Substitutions in a nanobody against an IrrE N-terminal-like domain

The target was an IrrE N-terminal-like domain-containing protein from Bacillota.

Target sequence: MIKNIVVELVKKYKTNCPFALAKELNINITYEPLGQTMGYYTKDFRIKFIHINQHLIKKERIFTCAHELGHAVVHTNVNTPFLKRHTLFSVAKIEREANTFAVELLLPDSTLQEYQEASLYTLADIAGIPKKLAELKKF

Starting nanobody, numbered sequentially along its chain: QVQLVESGGGLVRTGGSLRLSCAASGSDSFALRIKWYRQAPGLQREWIATILPDGRTDYASSVEGRFTGSRENEETVYLYLNNLEPEDTAVYYCEVKDFFGQGSYWGQGTQVTVSS

Predicted complex (target, then binder):
């Protein structure tokens, strides 16, 4: 289900870059100091925002954007939790779905096919996906 | 946008060595995969090496053991050409692809000429 949503988005907009997709979907991205929070999604009236901690390293920034984009697409009108490093592996349905969205977006099947000799975990690390979350990838 | 510059080609005698470089800039992503190709006169372009973002490399059998790829940093890779033979004479190209689908970019190539 989540994978099908991602596949259709990538097909429609011809990119799996979360920042490019946010732009295509009219979702604003803001960078701000967020302490221990990596990011979060808000919708104020009809305006969608992805908030990203300005102090994240590049891999974390990419994953955080993909995760919050999952909220923007799948959980559009729901108050969603703040993403934090210590809750990154939450089993709560809403966070698991956002993590699944991020994994499927950042590591599409075509990438796995191109690099068949590399393990899923190797490719996930390159893509900025936390190792434990790589197992969310579905075939 | 990704901007790509290849350099380091030249004229060298059989058995000689060269270092080619491929520098990519202008991307907000550091997850760039770089492939090296070459094209000899009258032949089809041949893949010769892949350098992954984390520095792991893979080589075509025609150059394995003689050519070594390495990543200097997120934007720059080298290809060391050793024990060059006249058959290695070609224009050498790098192809850069953003791992997250920002497209594929080619350089204009750098000429390597190996004299006997």
């Amino acid at each position: 289900m989540i994978k099908n949503i991602v596949v259709e988005l990538v097909k429609k907009y011809k990119t799996n870059c979360p920042f490019a997709l946010a732009k295509e979907l009219n979702i604003n991205i803001t960078y701000e100091p967020l302490g221990q929070t990596m990011g979060y999604y808000t919708k104020d009236f009809r305006i969608k925002f992805i908030h990203i901690n300005q102090h994240l390293i590049k891999k974390e920034r990419i994953f955080t954007c993909a995760h919050e984009l999952g909220h923007a697409v799948v959980h559009t009108n729901v108050n969603t939790p703040f993403l934090k490093r210590h809750t990154l592996f939450s089993v709560a349905k809403i966070e698991r779905e956002a993590n699944t969205f991020a994994v499927e977006l950042l590591l599409p099947d075509s990438t796995l096919q191109e690099y068949q000799e590399a393990s899923l975990y190797t490719l996930a690390d390159i893509a900025g996906i936390p190792k434990k979350l790589a197992e969310l990838k579905k075939f | 946008q990704v901007q790509l510059v290849e350099s380091g080609g030249g004229l060298v005698r059989t058995g000689g060595s060269l270092r080619l470089s491929c520098a990519a800039s202008g991307s907000d992503s550091f997850a760039l995969r770089i492939k090296w190709y070459r094209q000899a006169p009258g032949l089809q372009r041949e893949w010769i090496a892949t350098i992954l973002p984390d520095g792991r490399t893979d080589y075509a059998s025609s150059v394995e053991g003689r050519f070594t790829g390495s990543r200097e940093n997120e934007e720059t890779v080298y290809l060391y050409l050793n024990n060059l033979e006249p058959e290695d004479t070609a224009v050498y190209y790098c192809e850069v692809k953003d791992f997250f689908g920002q497209g594929s970019y080619w350089g204009q190539g750098t000429q390597v000429t190996v004299s006997s």

The structures and binding effects described here, however plausible, were computed rather than measured.

The first variant carried A31I+I34V, both in the binder's CDR1, and the predicted effect was stronger binding. The starting design had no reliable docked position, whereas this one settled on the target. The new Ile31 only grazed the target's Ile126, and Val34 made no lasting contact. So little direct contact hardly explained the gain, although these side chains may have helped to shape the loop. The pair was kept as the running best.

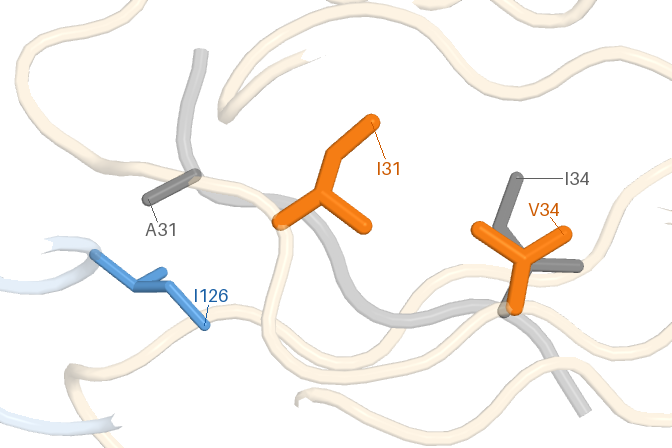
A31I+I34V near the target's Ile126, with old side chains in gray, new ones in orange and target residues in blue. Dashes in these pictures mark polar contacts in a single prediction; a bond that most other predictions lack is treated as absent in the text.

The modeled complex suggested that K97N+F100Y, in CDR3, greatly loosened binding relative to the running best. The binder's Lys97 had formed a salt bridge with the target's Glu114, while Phe100 had lain against the target's Asn16, Cys17, Pro18, Ile62 and Leu106. The variant could not be placed with confidence and was dropped. Asparagine removed the bridging charge and tyrosine brought a hydroxyl to a largely nonpolar patch, so either could have been responsible.

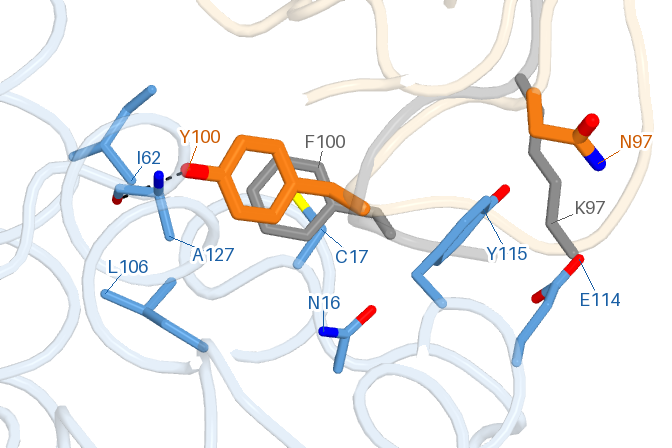
K97N+F100Y with the target's Asn16, Cys17, Ile62, Leu106 and Glu114.

Given S29G+R33G in CDR1, binding was predicted to drop. The binder's Ser29 had made a backbone hydrogen bond to the target's Lys58, and Arg33 had rested on the target's Tyr115. With the glycines, no dependable binding geometry emerged. They removed two side chains and may have made the loop too flexible, but their effects could not be separated. Neither was kept.

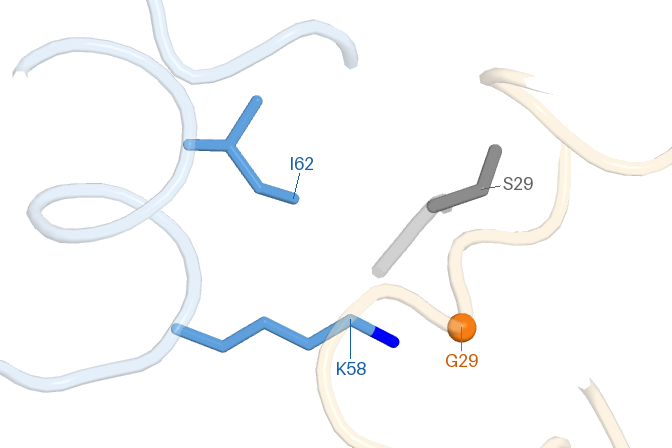
S29G, laid onto the earlier design's pose, with the target's Lys58 and Ile62.

Next came F30K in CDR1, and the prediction was much weaker binding. The binder's Phe30 had spanned two target helices, touching Lys58, Lys59 and Ile62 on one and Ile126 and Ala127 on the other. With lysine there, the model lost its defined position. The substitution probably both gave up hydrophobic packing and set a positive charge beside two target lysines. Phenylalanine stayed.

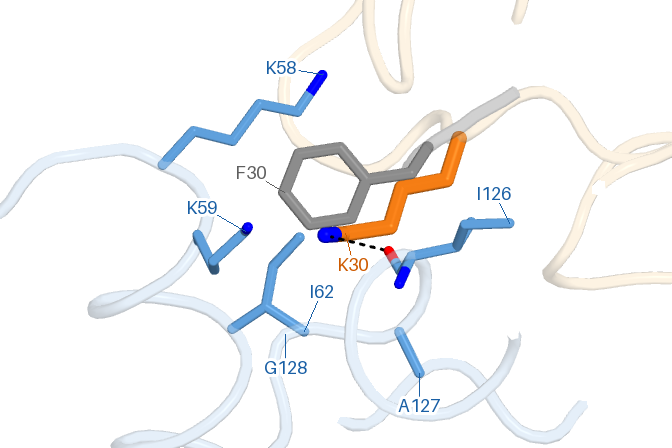
F30K among the target's Lys58, Lys59, Ile62, Ile126 and Ala127.

Modeling suggested that S27D+F100D loosened binding severely. The binder's Ser27, in CDR1, had made a backbone hydrogen bond to the target's Lys58, and Phe100 had covered the patch around the target's Cys17, Ile62 and Leu106. The variant had no convincing placement and was discarded. Burying a carboxylate against nonpolar residues is costly, which made Asp100 the likelier cause, though Asp27 was not tested alone.

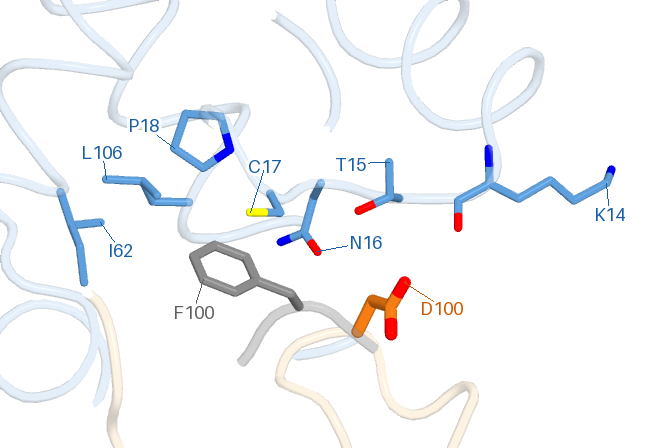
F100D, laid onto the earlier design's pose, with the target's Asn16, Cys17, Pro18, Ile62 and Leu106.

With F99I in CDR3, predicted binding rose sharply. Like the phenylalanine before it, the binder's Ile99 made a backbone hydrogen bond to the target's Asn16 and packed against the target's Ile126 and Ala127. The unchanged partners did not account for the gain. A smaller, branched side chain may have fitted this hydrophobic helix surface more snugly than a flat ring. This variant became the running best.

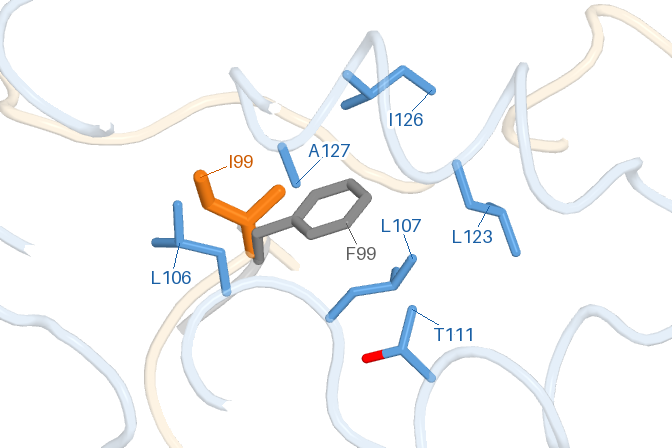
F99I with the target's Leu106, Leu107, Leu123, Ile126 and Ala127.

For D98F in CDR3, the prediction was essentially no change in binding. Neither aspartate nor phenylalanine at this position held a contact with the target. Elsewhere, the binder's Phe100 gained packing on the target's Ile62 and Ala127, while the binder's Asp28 lost a salt bridge to Arg61, Asp54 left Ala118, and Lys97 lost its packing on Glu114. These shifts may have canceled out, and the running best was unchanged.

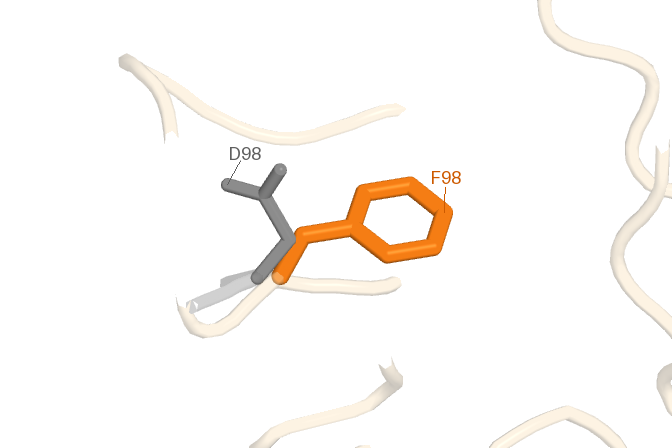
D98F, with no target residue close enough to be drawn.

The modeled complex suggested that D98F+F100L tightened binding. The binder's Phe98 again stayed clear of the target. Where Phe100 had touched the target's Asn16, Cys17, Pro18 and Leu106, Leu100 touched Cys17, Ile62 and Leu106. The binder's Asp28, Asp54 and Glu74 lost contacts with the target's Arg61, Ala118 and Ile126, respectively. Because D98F alone had been neutral, the gain pointed to leucine, whose compact shape probably suited this nonpolar patch. Both substitutions entered the running best.

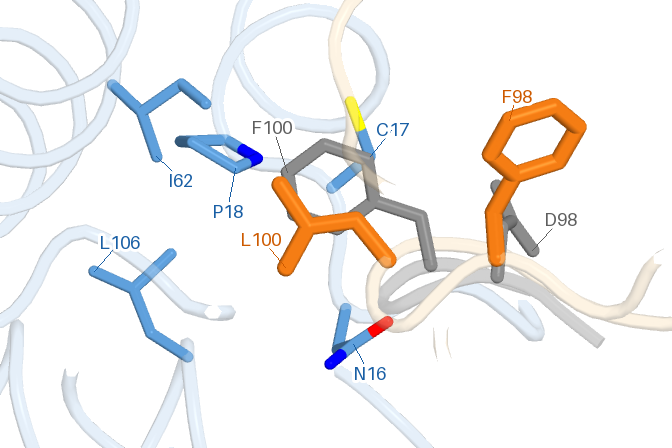
D98F+F100L with the target's Asn16, Cys17, Pro18, Ile62 and Leu106.

Given L100W, computed binding fell steeply. The binder's Trp100 kept all of leucine's partners and added the target's Asn16 and Pro18, but the neighboring Gly101 lost its backbone hydrogen bond to Asn16. The bulky indole probably crowded the site and displaced the loop, so touching more residues did not mean fitting better. Leucine was retained.

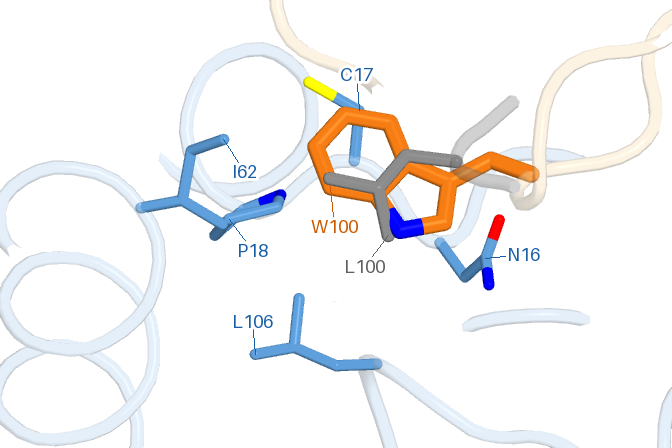
L100W against the target's Asn16, Cys17, Pro18, Ile62 and Leu106.

The next variant, F30Y+P53Y, drew a prediction of far weaker binding. The binder's Tyr30 kept the phenylalanine's contacts with the target's Lys58, Lys59, Ile62 and Ile126. In CDR2, Pro53 had lain against the target's Tyr115 and Leu123, whereas Tyr53 met Thr122, Leu123 and Ile126. The binder's Arg33 and Leu52 also came away from Tyr115, and Leu32 from the target's Thr111. The large ring at position 53 may have pried this side of the interface open, although the hydroxyl at position 30 could also have cost something. The pair was set aside.

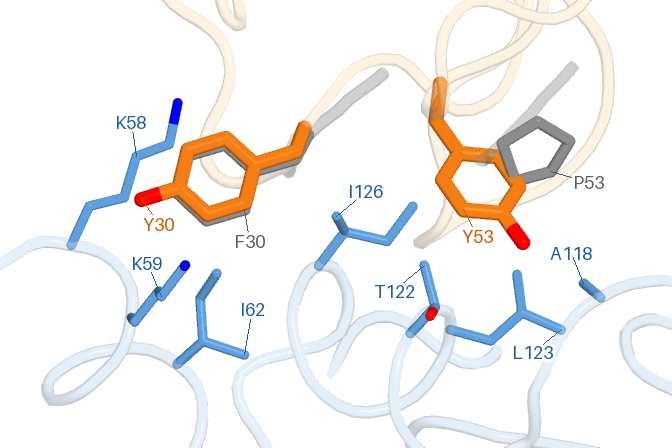
F30Y+P53Y with the target's Lys58, Lys59, Ile62, Thr122, Leu123 and Ile126.

The model suggested that S29Y+L100H loosened binding considerably. The binder's Tyr29 merely brushed the target's Lys58, without the backbone hydrogen bond seen with serine. The binder's His100 kept the target's Leu106 and reached Ala127, but gave up Cys17 and Ile62. A polar ring was plausibly a poor replacement for leucine, though both substitutions lost interactions and may have shared the cost. Renewed packing of the binder's Asp54 on the target's Ala118 did not compensate, and the variant was dropped.

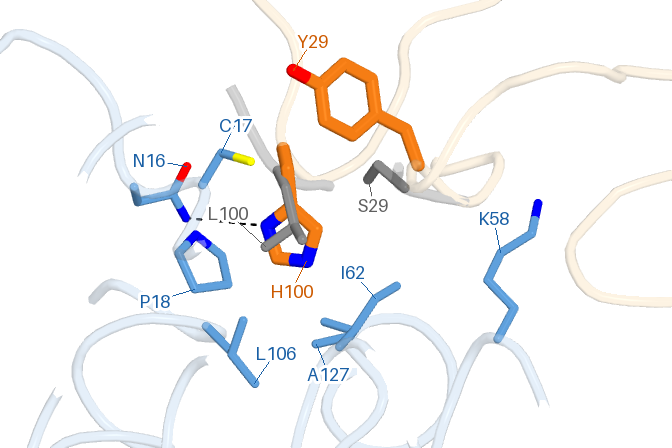
S29Y+L100H with the target's Cys17, Lys58, Ile62, Leu106 and Ala127.

With R56Y+G101R, expected binding dropped a long way. The binder's Arg56, in CDR2, had formed a salt bridge with the target's Glu117, and Gly101, in CDR3, a backbone hydrogen bond with the target's Asn16. Neither replacement made a persistent contact. The binder's Gln102 also lost its packing on the target's Lys14, while Asp54 gained contact with Ala118. The missing salt bridge and a new positive charge near the Lys14 loop were both plausible causes. Neither substitution was carried forward.

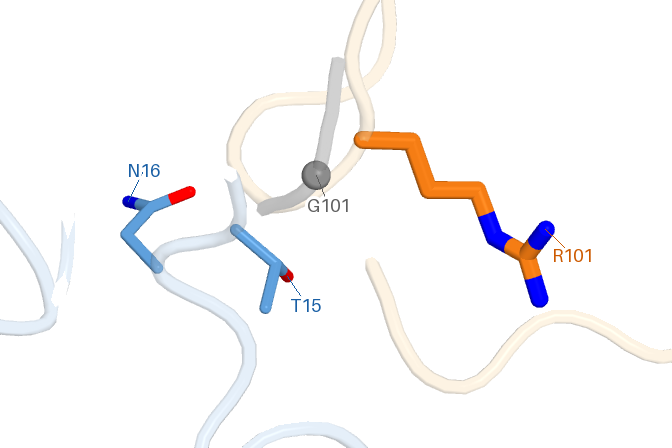
G101R beside the target's Thr15 and Asn16.

For R33Q+G101L, the prediction was about the same binding. The binder's Gln33 lay on the target's Tyr115 as arginine had, suggesting that this contact did not need a charge. Leu101 lost the hydrogen bond to the target's Asn16, and the binder's Leu32, Leu52 and Gln102 lost packing on the target's Thr111, Tyr115 and Lys14, respectively. Why these losses cost so little was unclear, but they implied that neither Gly101 nor its hydrogen bond was indispensable. The running best stood.

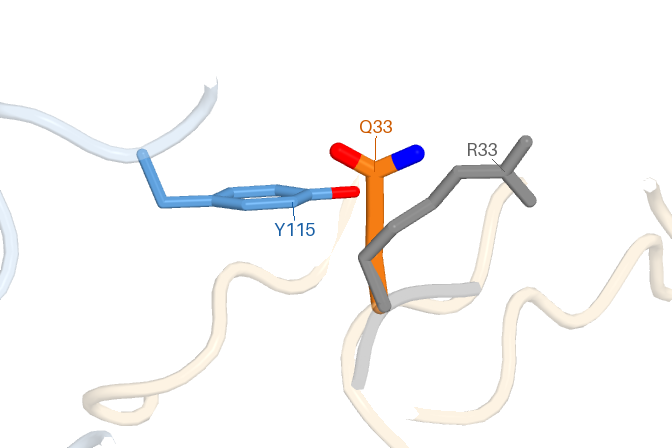
R33Q beside the target's Tyr115.

The modeled complex suggested that S27R+G101K greatly loosened binding. The binder's Arg27 packed on the target's Phe19 instead of bonding to Lys58, and CDR1 rearranged. Its Asp28 moved from Phe19 to the target's Cys17, Gly26 picked up a backbone hydrogen bond to Lys58, and Ser29 exchanged its backbone bond to Lys58 for another hydrogen bond. The binder's Lys101 only skimmed the target's Asn16. Both substitutions added positive charge near target lysines, which may have been unfavorable, but neither was isolated. The variant was discarded.

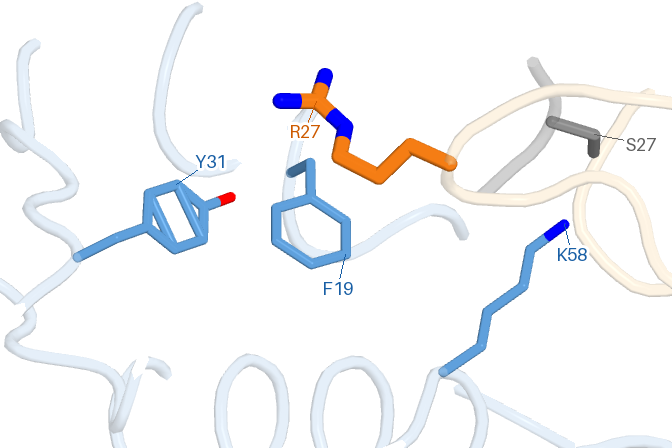
S27R, with the old binder laid onto the new pose, near the target's Phe19, Tyr31 and Lys58.

Given F30G+L100F, predicted binding fell heavily. The binder's Gly30 retained only a faint contact with the target's Ile126, giving up Lys58, Lys59 and Ile62. The binder's Phe100 covered the target's Asn16, Cys17, Pro18, Ile62 and Leu106. Elsewhere, the binder's Ser29 lost its backbone bond to Lys58 and Gln102 its packing on the target's Lys14. Phenylalanine at position 100 had earlier been only moderately less favorable than leucine, so removing the ring at position 30 probably caused much of the loss. The pair was not kept.

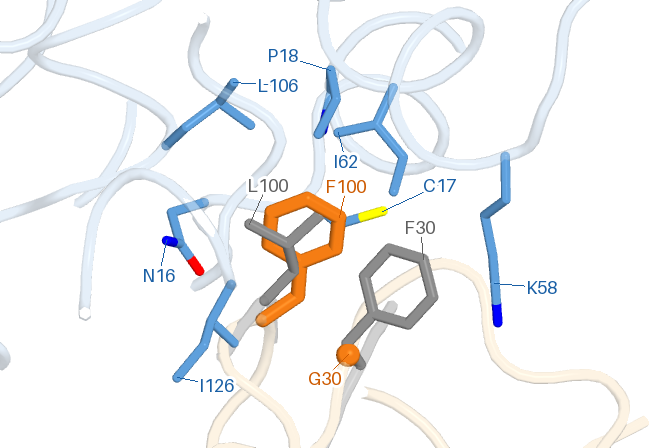
F30G+L100F with the target's Cys17, Pro18, Lys58, Ile62, Leu106 and Ile126.

The best design overall carried A31I+I34V+D98F+F99I+F100L. It had a confidently modeled interface and was predicted to bind far more strongly than the starting nanobody.

Final sequence: QVQLVESGGGLVRTGGSLRLSCAASGSDSFILRVKWYRQAPGLQREWIATILPDGRTDYASSVEGRFTGSRENEETVYLYLNNLEPEDTAVYYCEVKFILGQGSYWGQGTQVTVSS

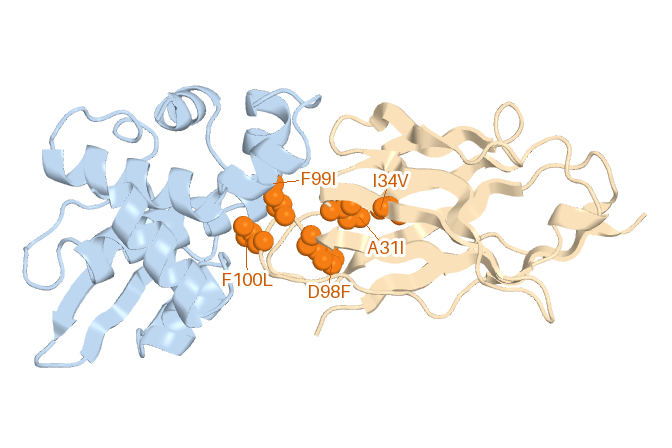
The final complex, with the target in pale blue, the binder in pale orange and the side chains that differ from the start as orange spheres.

The predictions favored a binder that covered the target's nonpolar surface with closely fitted side chains. Three binder positions appeared to carry the interface: phenylalanine at 30, bridging the target's Ile62 and Ile126; isoleucine at 99, on Ile126 and Ala127; and leucine at 100, against Cys17, Ile62 and Leu106. Around them, the favored design kept the binder's Leu32, Arg33, Leu52 and Pro53 on the target's Tyr115, and small serines at 27 and 29 beside the target's Lys58. Salt bridges lined the edge, from the binder's Lys97 and Arg56 to the target's Glu114 and Glu117, and from the binder's Glu74 and Glu75 to the target's Lys59 and Lys58, although their individual worth was not established.

The predictions argued most clearly against lysine at binder position 30, tryptophan at 100, and phenylalanine in place of the aliphatic residues at 99 and 100. Paired substitutions also cautioned, less conclusively, against glycine at 30, polar or charged residues at 100, large rings at 29 or 53, and positive charge at 27 or 101.